Client: An arginine stands beside a cluster of aromatic side chains at this site on an alphaproteobacterial dihydrodipicolinate reductase. How does the binder meet it?

The target, possibly a single domain: MRRFFALGLAAALGACATGGGGDRSPRSAALVGQTLEVRTAAGQVSTLRLGDGGAVTARFGGREVAGRWAMDGDELCFTWSGNFRECWPYAVPLRRGQTRAITSDRGNKVQVTAR

The starting 94-residue minibinder: MKSYSREELAELYARLEIRQAKALGGDEAEEAIKKEAKSMSKWELSILHHGDYEYLKQALEKGVDLSSYGFSKEEVEEFVKEFEEYIAAEEANQ

Co-folded model of the target and the binder:
């Protein structure tokens, strides 16, 4: 059932036309290649893979969703299909193996572990 | 100002997925989808719902026939309306 239109894959295929224009700051460059495991109160573990050029892939169980990421000041901000933006406080990026409780600007509470 | 609970978002997810699974001839997926929905956070559900809304809205506007996925035009209109209400409420709470 990976072809369910509910997976939102169409936005992923068209979203990266400007993928070469990502933030080039030393802070952002240090995040490229980071994998973040996300645990929520509901107990599911998901992953975000921060790619070069501001690309991000989220995996929720068997689903993949593509989006964009960038540092905006001290926040790590994501943009998903439908112009859905969500930012995490991230003034000090996680180091490999560290876990941090984050409340997003939309009120979502997650526990994030860098790999 | 309406705030959607995790349970309300999970129910919307499950209704959409179950309807699609039934169109593919499988009622056995219903319990698995309901169990999956119970494990999903508002964070995950918000991302998926915005994507689903964009897809269904575009399909409706362009006249794309989704009957092979089990949706009549009327059902697509109903889901789009529900997603629009959720997204509008979310935007009002930003």
């Amino acid at each position: 059932m990976r072809r369910f239109f509910a997976l939102g894959l169409a936005a992923a295929l068209g979203a990266c036309a400007t993928g070469g224009g990502g933030d080039r700051s030393p802070r952002s460059a240090a995040l490229v290649g980071q994998t973040l495991e996300v645990r929520t109160a509901a107990g599911q573990v998901s992953t975000l893979r921060l790619g070069d050029g501001g690309a991000v892939t989220a995996r929720f169980g068997g689903r993949e969703v593509a989006g964009r990421w960038a540092m905006d000041g001290d926040e790590l901000c994501f943009t998903w299909s439908g112009n859905f933006r969500e930012c995490w406080p991230y003034a000090v990026p996680l180091r490999r193996g560290q876990t941090r409780a984050i409340t997003s600007d939309r009120g979502n509470k997650v526990q994030v572990t860098a790999r | 100002m309406k705030s959607y609970s995790r349970e309300e978002l999970a129910e919307l997810y499950a209704r959409l997925e179950i309807r699609q699974a039934k169109a593919l001839g499988g009622d056995e997926a219903e319990e698995a989808i309901k169990k999956e929905a119970k494990s999903m956070s508002k964070w995950e559900l918000s991302i998926l719902h915005h994507g689903d809304y964009e897809y269904l809205k575009q399909a409706l506007e362009k006249g794309v026939d989704l009957s092979s996925y089990g949706f009549s035009k009327e059902e697509v209109e109903e889901f789009v309306k529900e997603f629009e209400e959720y997204i509008a409420a979310e935007e009002a709470n930003q």

Consultant: Every structure and binding verdict here is a prediction from a modelled interface, with nothing measured. That arginine, target R63, meets binder Y13, E17 and E36. The binder's third helix lays W43, I47 and L48 against the target's strands around F60, while binder Y55, Y69 and F71 gather around F5 on a target helix. Each round is compared with the template, the best design so far.

Client: Does S41H+D52I do anything to binding at all?

Consultant: Yes, it is predicted to weaken it. Binder H41 keeps the loop's contact with target T40, reaches target Q44 and hydrogen-bonds to target S46, while I52 makes no lasting contact. However, binder W43 loses target F60, and binder E44 stops resting against target Q44. The histidine may gain its contacts at its neighbours' expense.

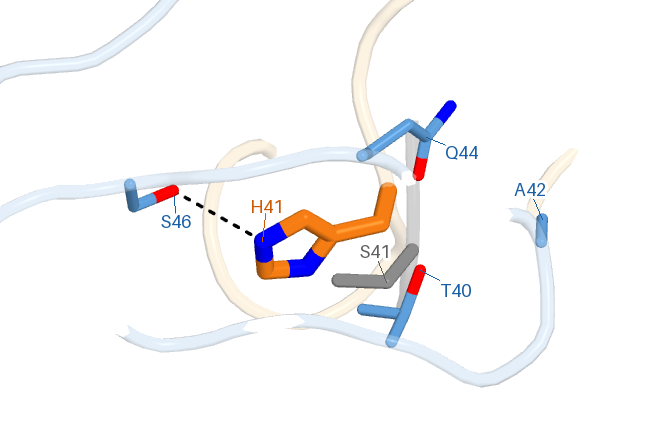
S41H near target T40, Q44 and S46, with the old side chain gray, the new one orange and target residues blue. Each close-up shows one of several predicted models, with close polar atoms joined by dashes; the description keeps to bonds found in a majority of the models.

Client: Does M40L+Y55F weaken the interaction between binder and target?

Consultant: Yes, the modelled interaction weakens. Binder L40 only grazes the target, as methionine does. F55, lacking the tyrosine hydroxyl, keeps target F5 and adds L9. Yet binder W43 again leaves target F60, and binder E44 loses its hydrogen bond to target Q44, which may outweigh the added hydrophobic contact.

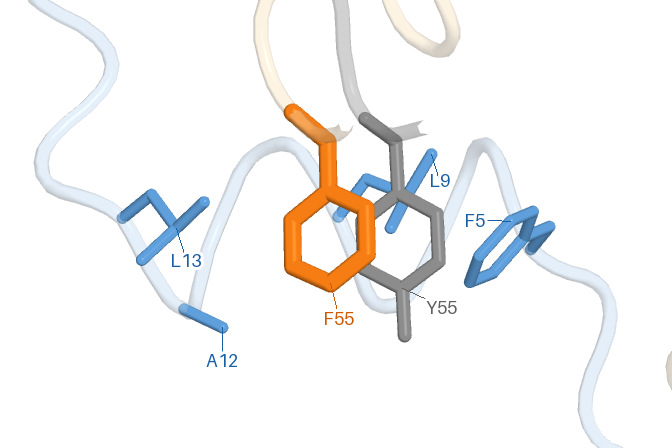
Y55F with target F5, L9, A12 and L13.

Client: After Y13E+Y69Q, how well does this binder bind?

Consultant: Far less well, by prediction, and it cannot be placed reliably on the target. In the template, Y13 lies against target R63 and hydrogen-bonds to it, while Y69 touches target F5. Both rings disappear, and their flat surfaces may offer something flexible polar side chains cannot.

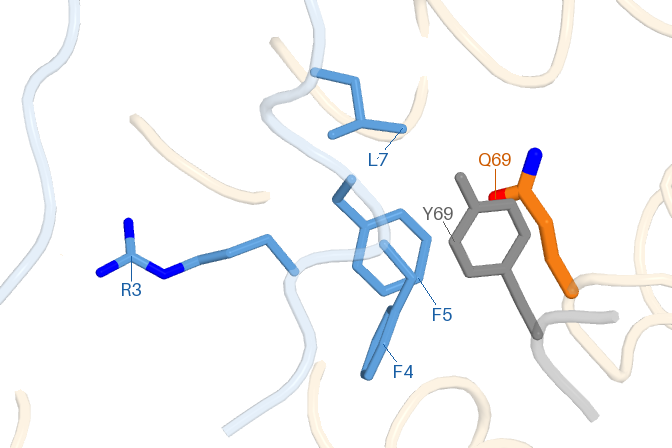
Y69Q with target R3, F4, F5 and L7.

Client: Does E36W+S41V affect binding at all?

Consultant: Yes, predicted binding falls sharply, leaving no trustworthy arrangement. Tryptophan cannot reproduce binder E36's salt bridge with target R63, and valine puts a branched side chain where the small S41 meets target T40. Either could be responsible.

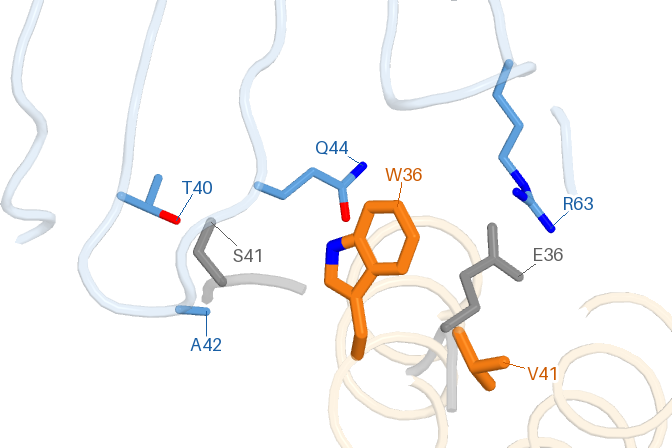
E36W+S41V laid onto the template's pose, near target T40, Q44 and R63.

Client: Does S46W+I47V weaken the interaction?

Consultant: Yes, it weakens in the prediction, and the binder shifts. Binder W46 keeps target F84 and hydrogen-bonds to the backbone of target S81. The shorter V47 retains target W80 and reaches V65, but gives up F60 and F84. Binder K42 also comes close to target R106, positive beside positive. I suspect the helix sits less snugly in the aromatic cluster.

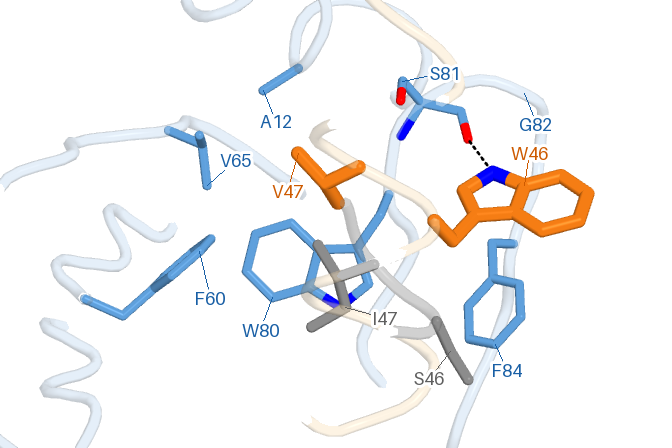
S46W+I47V among target F60, V65, W80, S81 and F84.

Client: How well does it bind after Y13N+S46W?

Consultant: Much less well, the prediction says, with no dependable docking. Asparagine is probably too short to cover target R63 as Y13 does, and tryptophan adds bulk beside target F84. S46W still allows a modelled complex when paired with I47V, so suspicion leans toward losing Y13, though that is not isolated.

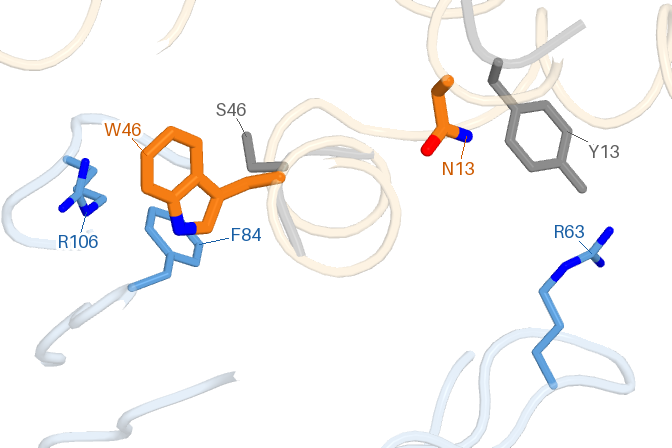
Y13N+S46W laid onto the template's pose, near target R63, F84 and R106.

Client: Does H50E+F71D do anything to binding?

Consultant: Yes, it is expected to weaken it greatly, and the binder's position becomes uncertain. Binder H50 rests against target F84, and F71 against target F5. Replacing both rings with carboxylates puts charge against hydrophobic surfaces, where shedding water is likely costly.

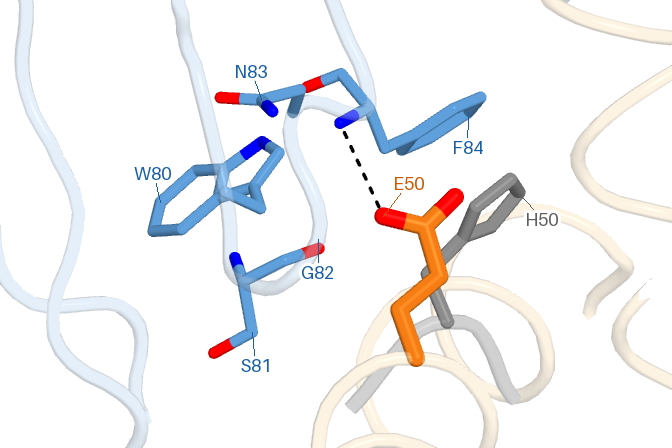
H50E with target W80, S81, G82 and F84.

Client: Does E17D+H50F weaken the interaction?

Consultant: Yes, severely in the model, which yields no convincing complex. Aspartate keeps binder E17's charge but shortens its reach toward target R63. Phenylalanine keeps a ring for target F84 but lacks histidine's polar nitrogens. Both substitutions look mild, so exact geometry may matter.

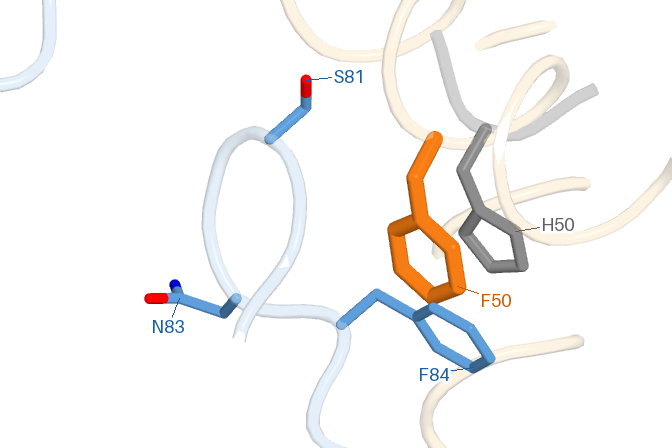
H50F with target S81, N83 and F84.

Client: After L48F+E90Q, how well does it bind?

Consultant: Probably far less well, and no placement is credible. Binder L48 fits against target F60 and R63, where a rigid ring may be too large. E90Q meanwhile removes the charge behind a salt bridge with target R106. The two effects cannot be separated.

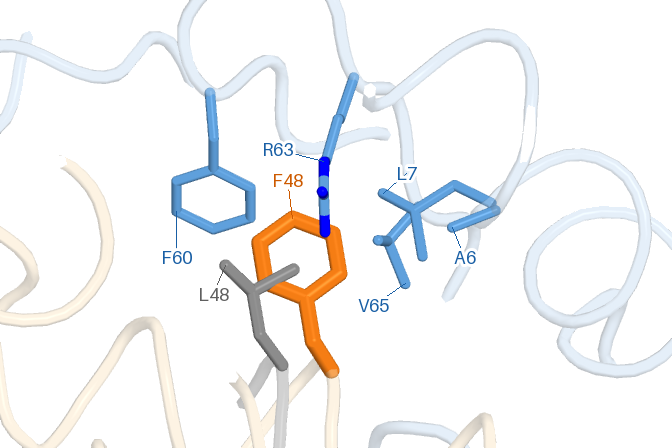
L48F with target F60, R63 and V65.

Client: Does S39M+E90N change binding at all?

Consultant: Yes, computed binding drops steeply, and the binder finds no reliable seat. Methionine lacks the hydroxyl with which binder S39 can hydrogen-bond to target Q44, and asparagine cannot form E90's salt bridge with target R106. Losing both polar links may be too much.

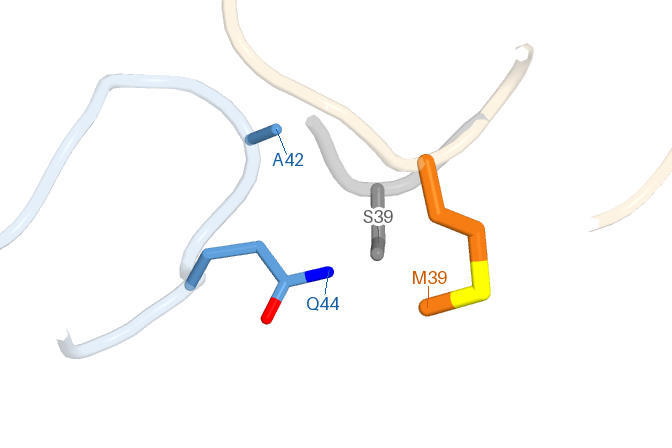
S39M with target A42 and Q44.

Client: Does Q20I+H50D weaken the interaction?

Consultant: Yes, a large loss is predicted, with the docking unresolved. Binder Q20 lies along target F4 and F5. Isoleucine might suit those rings, but it is shorter and branched, and aspartate replaces the histidine against target F84. Acidic and nonpolar replacements of H50 both accompany large losses, though always with a second substitution.

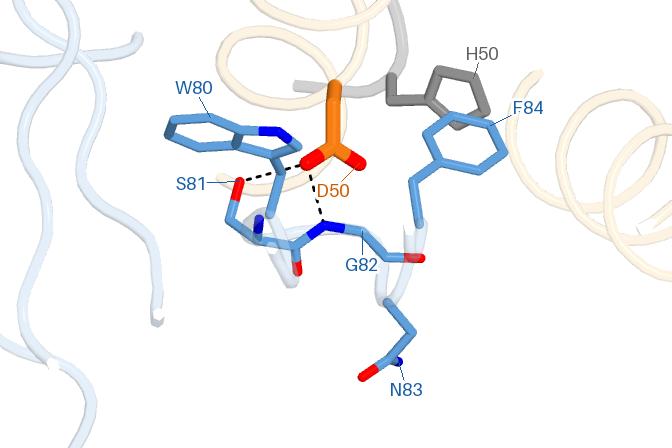
H50D with target W80, S81, G82 and F84.

Client: How well does it bind after E36V+L56F?

Consultant: Probably less well than before. Binder V36 gives up the salt bridge with target R63, and F56, despite its size, loses the contact leucine has with target F5. Binder Q94 also leaves target R106. Neither new hydrophobic side chain finds a steady partner, so nothing appears to repay the losses.

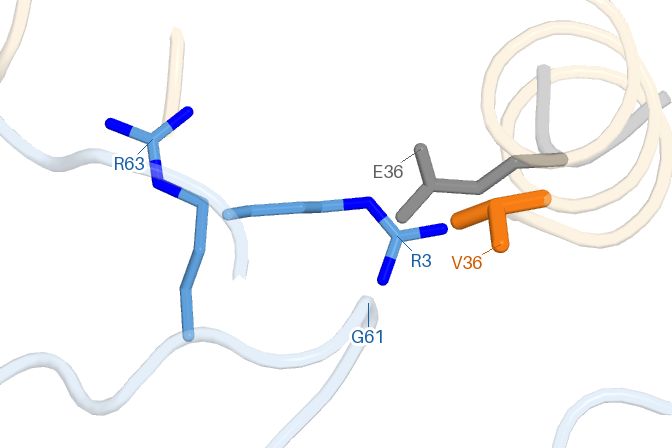
E36V with target R3, G61 and R63.

Client: Does E17W+H50F do anything to binding?

Consultant: Yes, it is predicted to weaken it drastically, with no believable fit. Binder E17's salt bridge with target R63 is removed, and the ring facing target F84 changes again. H50F fares this way beside both aspartate and tryptophan at position 17, but neither pairing retains E17, so the cause stays shared.

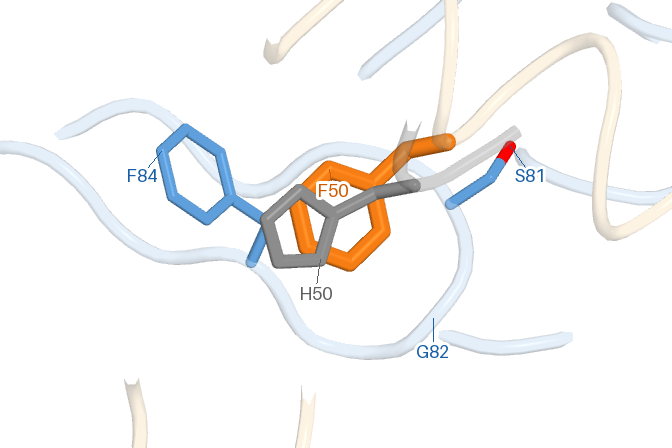
H50F with target S81, G82 and F84.

Client: Does A29L+E44Q weaken the interaction?

Consultant: No, the predicted interaction tightens, and this becomes the template. Binder L29 only brushes target M1. Binder Q44 keeps target S46 and F60, but trades the hydrogen bond to target Q44 for one to the backbone of target V45. An amide can donate to a backbone carbonyl, which a carboxylate cannot, and may sit more comfortably beside F60. The binder also shifts, bringing its W43 against target W80. Position 44 is the likelier cause, though it is not changed alone.

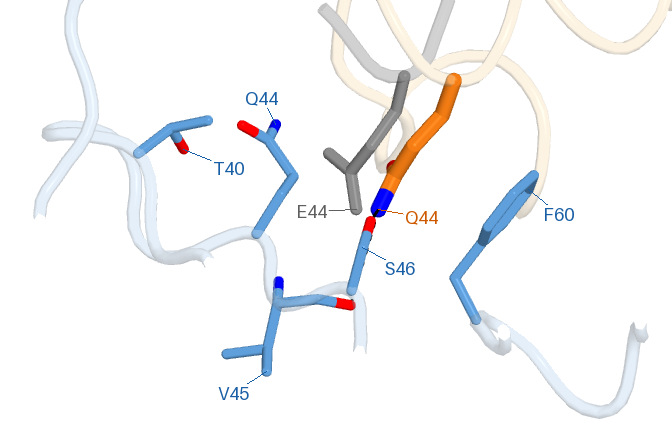
E44Q with target Q44, V45, S46 and F60.

Client: After G26L+K62N on that template, how well does it bind?

Consultant: Far less well, according to the prediction. Binder L26 gains target F4, and position 62 stays clear of the target. Binder W43 picks up target S46, but I47 loses target F60. These contacts hardly explain so large a drop, although the loop may need glycine's flexibility.

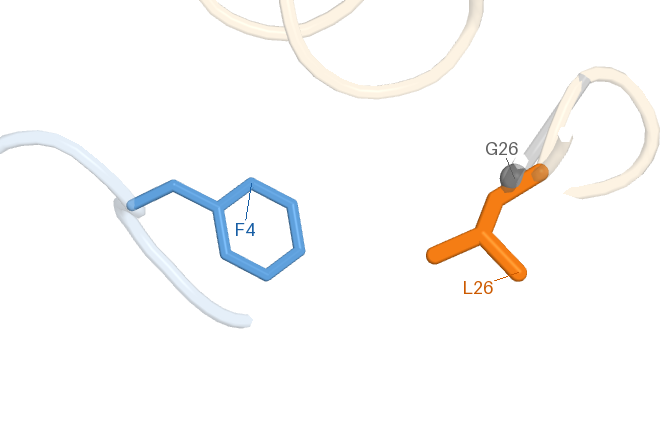
G26L with target F4.

Client: Does E17M+M40L affect binding at all?

Consultant: Yes, it weakens modelled binding. Binder E17 has no stable partner in this template, and methionine merely skims target A6. Binder L40 now settles against target F60, but W43 and I47 both lose that ring, plausibly a poor exchange.

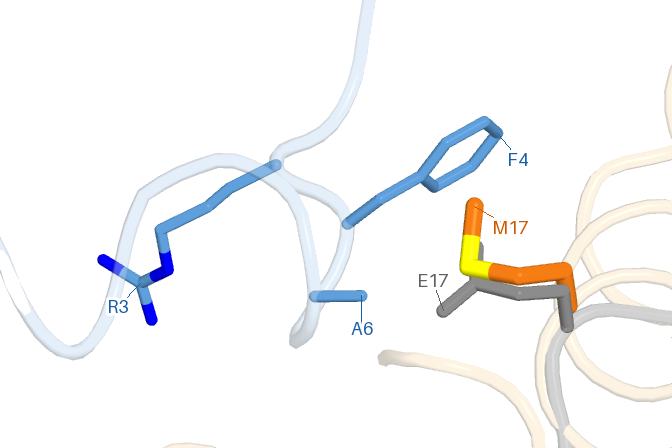
E17M with target R3, F4 and A6.

Client: Does M40L+S46A weaken the interaction?

Consultant: No, it is predicted to tighten, and both substitutions join the template. Binder L40 again meets target F60, and this time I47 stays there, although W43 leaves. Binder A46 keeps target F84, offering a small, helix-friendly, nonpolar side chain. Binder W43 gains target S46 and N108, and E54 reaches target G82. Binder E90's salt bridge with target R106 disappears, so it seems dispensable here. Since M40L also appears in weaker designs, any benefit it brings seems to depend on its company.

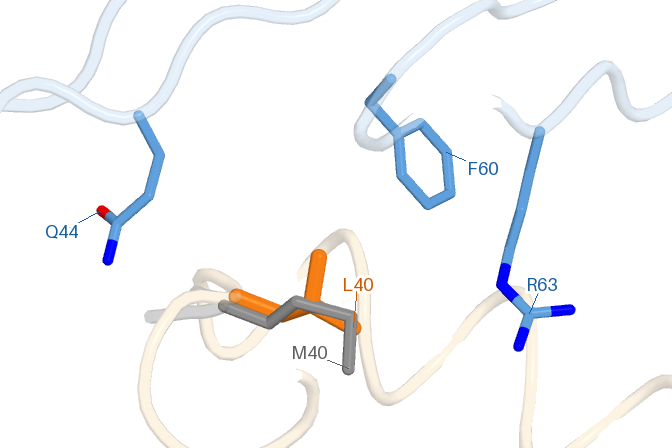
M40L with target Q44, F60 and R63.

Client: How well does it bind after Y53W+V76A?

Consultant: Probably much less well. Neither binder position holds a contact with the target, before or after, yet the binder moves. Its Q20 and Y69 gain target L7, while Q20 loses target F4, W43 loses target N108, and E17 loses the salt bridge it has with target R3 in this template. The substitutions may disturb how the binder's own helices fit together.

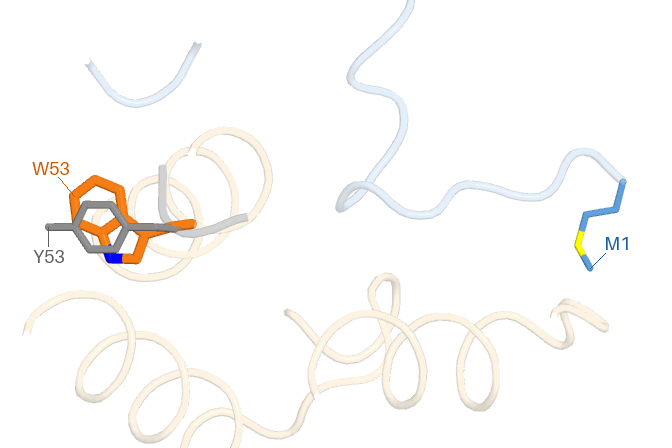
Y53W with target M1.

Client: Does E17M+E36A do anything to binding?

Consultant: Yes, it weakens predicted binding greatly. Binder M17 trades the salt bridge with target R3 for contact with F4, and A36 loses the bridge with target R63. The binder shifts, and its W43 leaves target W80 and F84. The glutamates may help hold the whole binder in register.

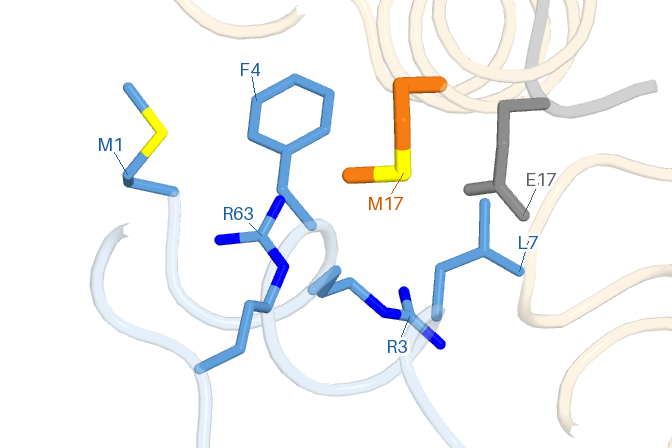
E17M with target R3, F4, L7 and R63.

Client: Which design comes out best overall?

Consultant: The one carrying A29L+M40L+E44Q+S46A. It is predicted to bind far better than the start, and its modelled interface is confident.

Its sequence: MKSYSREELAELYARLEIRQAKALGGDELEEAIKKEAKSLSKWQLAILHHGDYEYLKQALEKGVDLSSYGFSKEEVEEFVKEFEEYIAAEEANQ

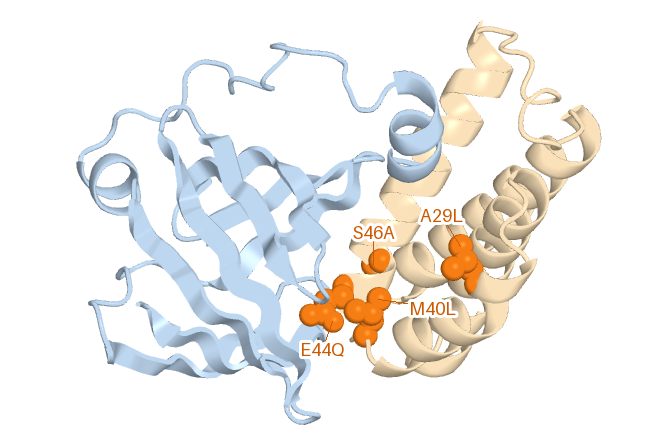
The whole final complex, with the target pale blue, the binder pale orange and side chains that differ from the start as orange spheres.

Client: So what does this target want from a binder?

Consultant: The predictions favor a closely fitted helix across target F60, W80 and F84. On the binder, that means tryptophan at 43, which also hydrogen-bonds to target E86, and aliphatic side chains at 47 and 48, with leucine 40 alongside. They favor a small residue at 46, histidine at 50, and a neutral amide at 44 bonding to target V45 and S46.

Around that core, they favor binder Y13 and E36 for target R63, E17 for target R3, and E54 for target S81 and G82. Binder Q20, Y55, Y69 and F71 cover target F4, with Y55 also reaching F5.

They disfavor acids facing the target's aromatic rings, extra bulk at binder 41, 46 or 48, and hydrophobic replacements for the glutamates that pair with arginines. Even binder G26, Y53 and V76, which make no steady contact, deserve caution. Because the substitutions all come in pairs, each single-position preference remains an inference.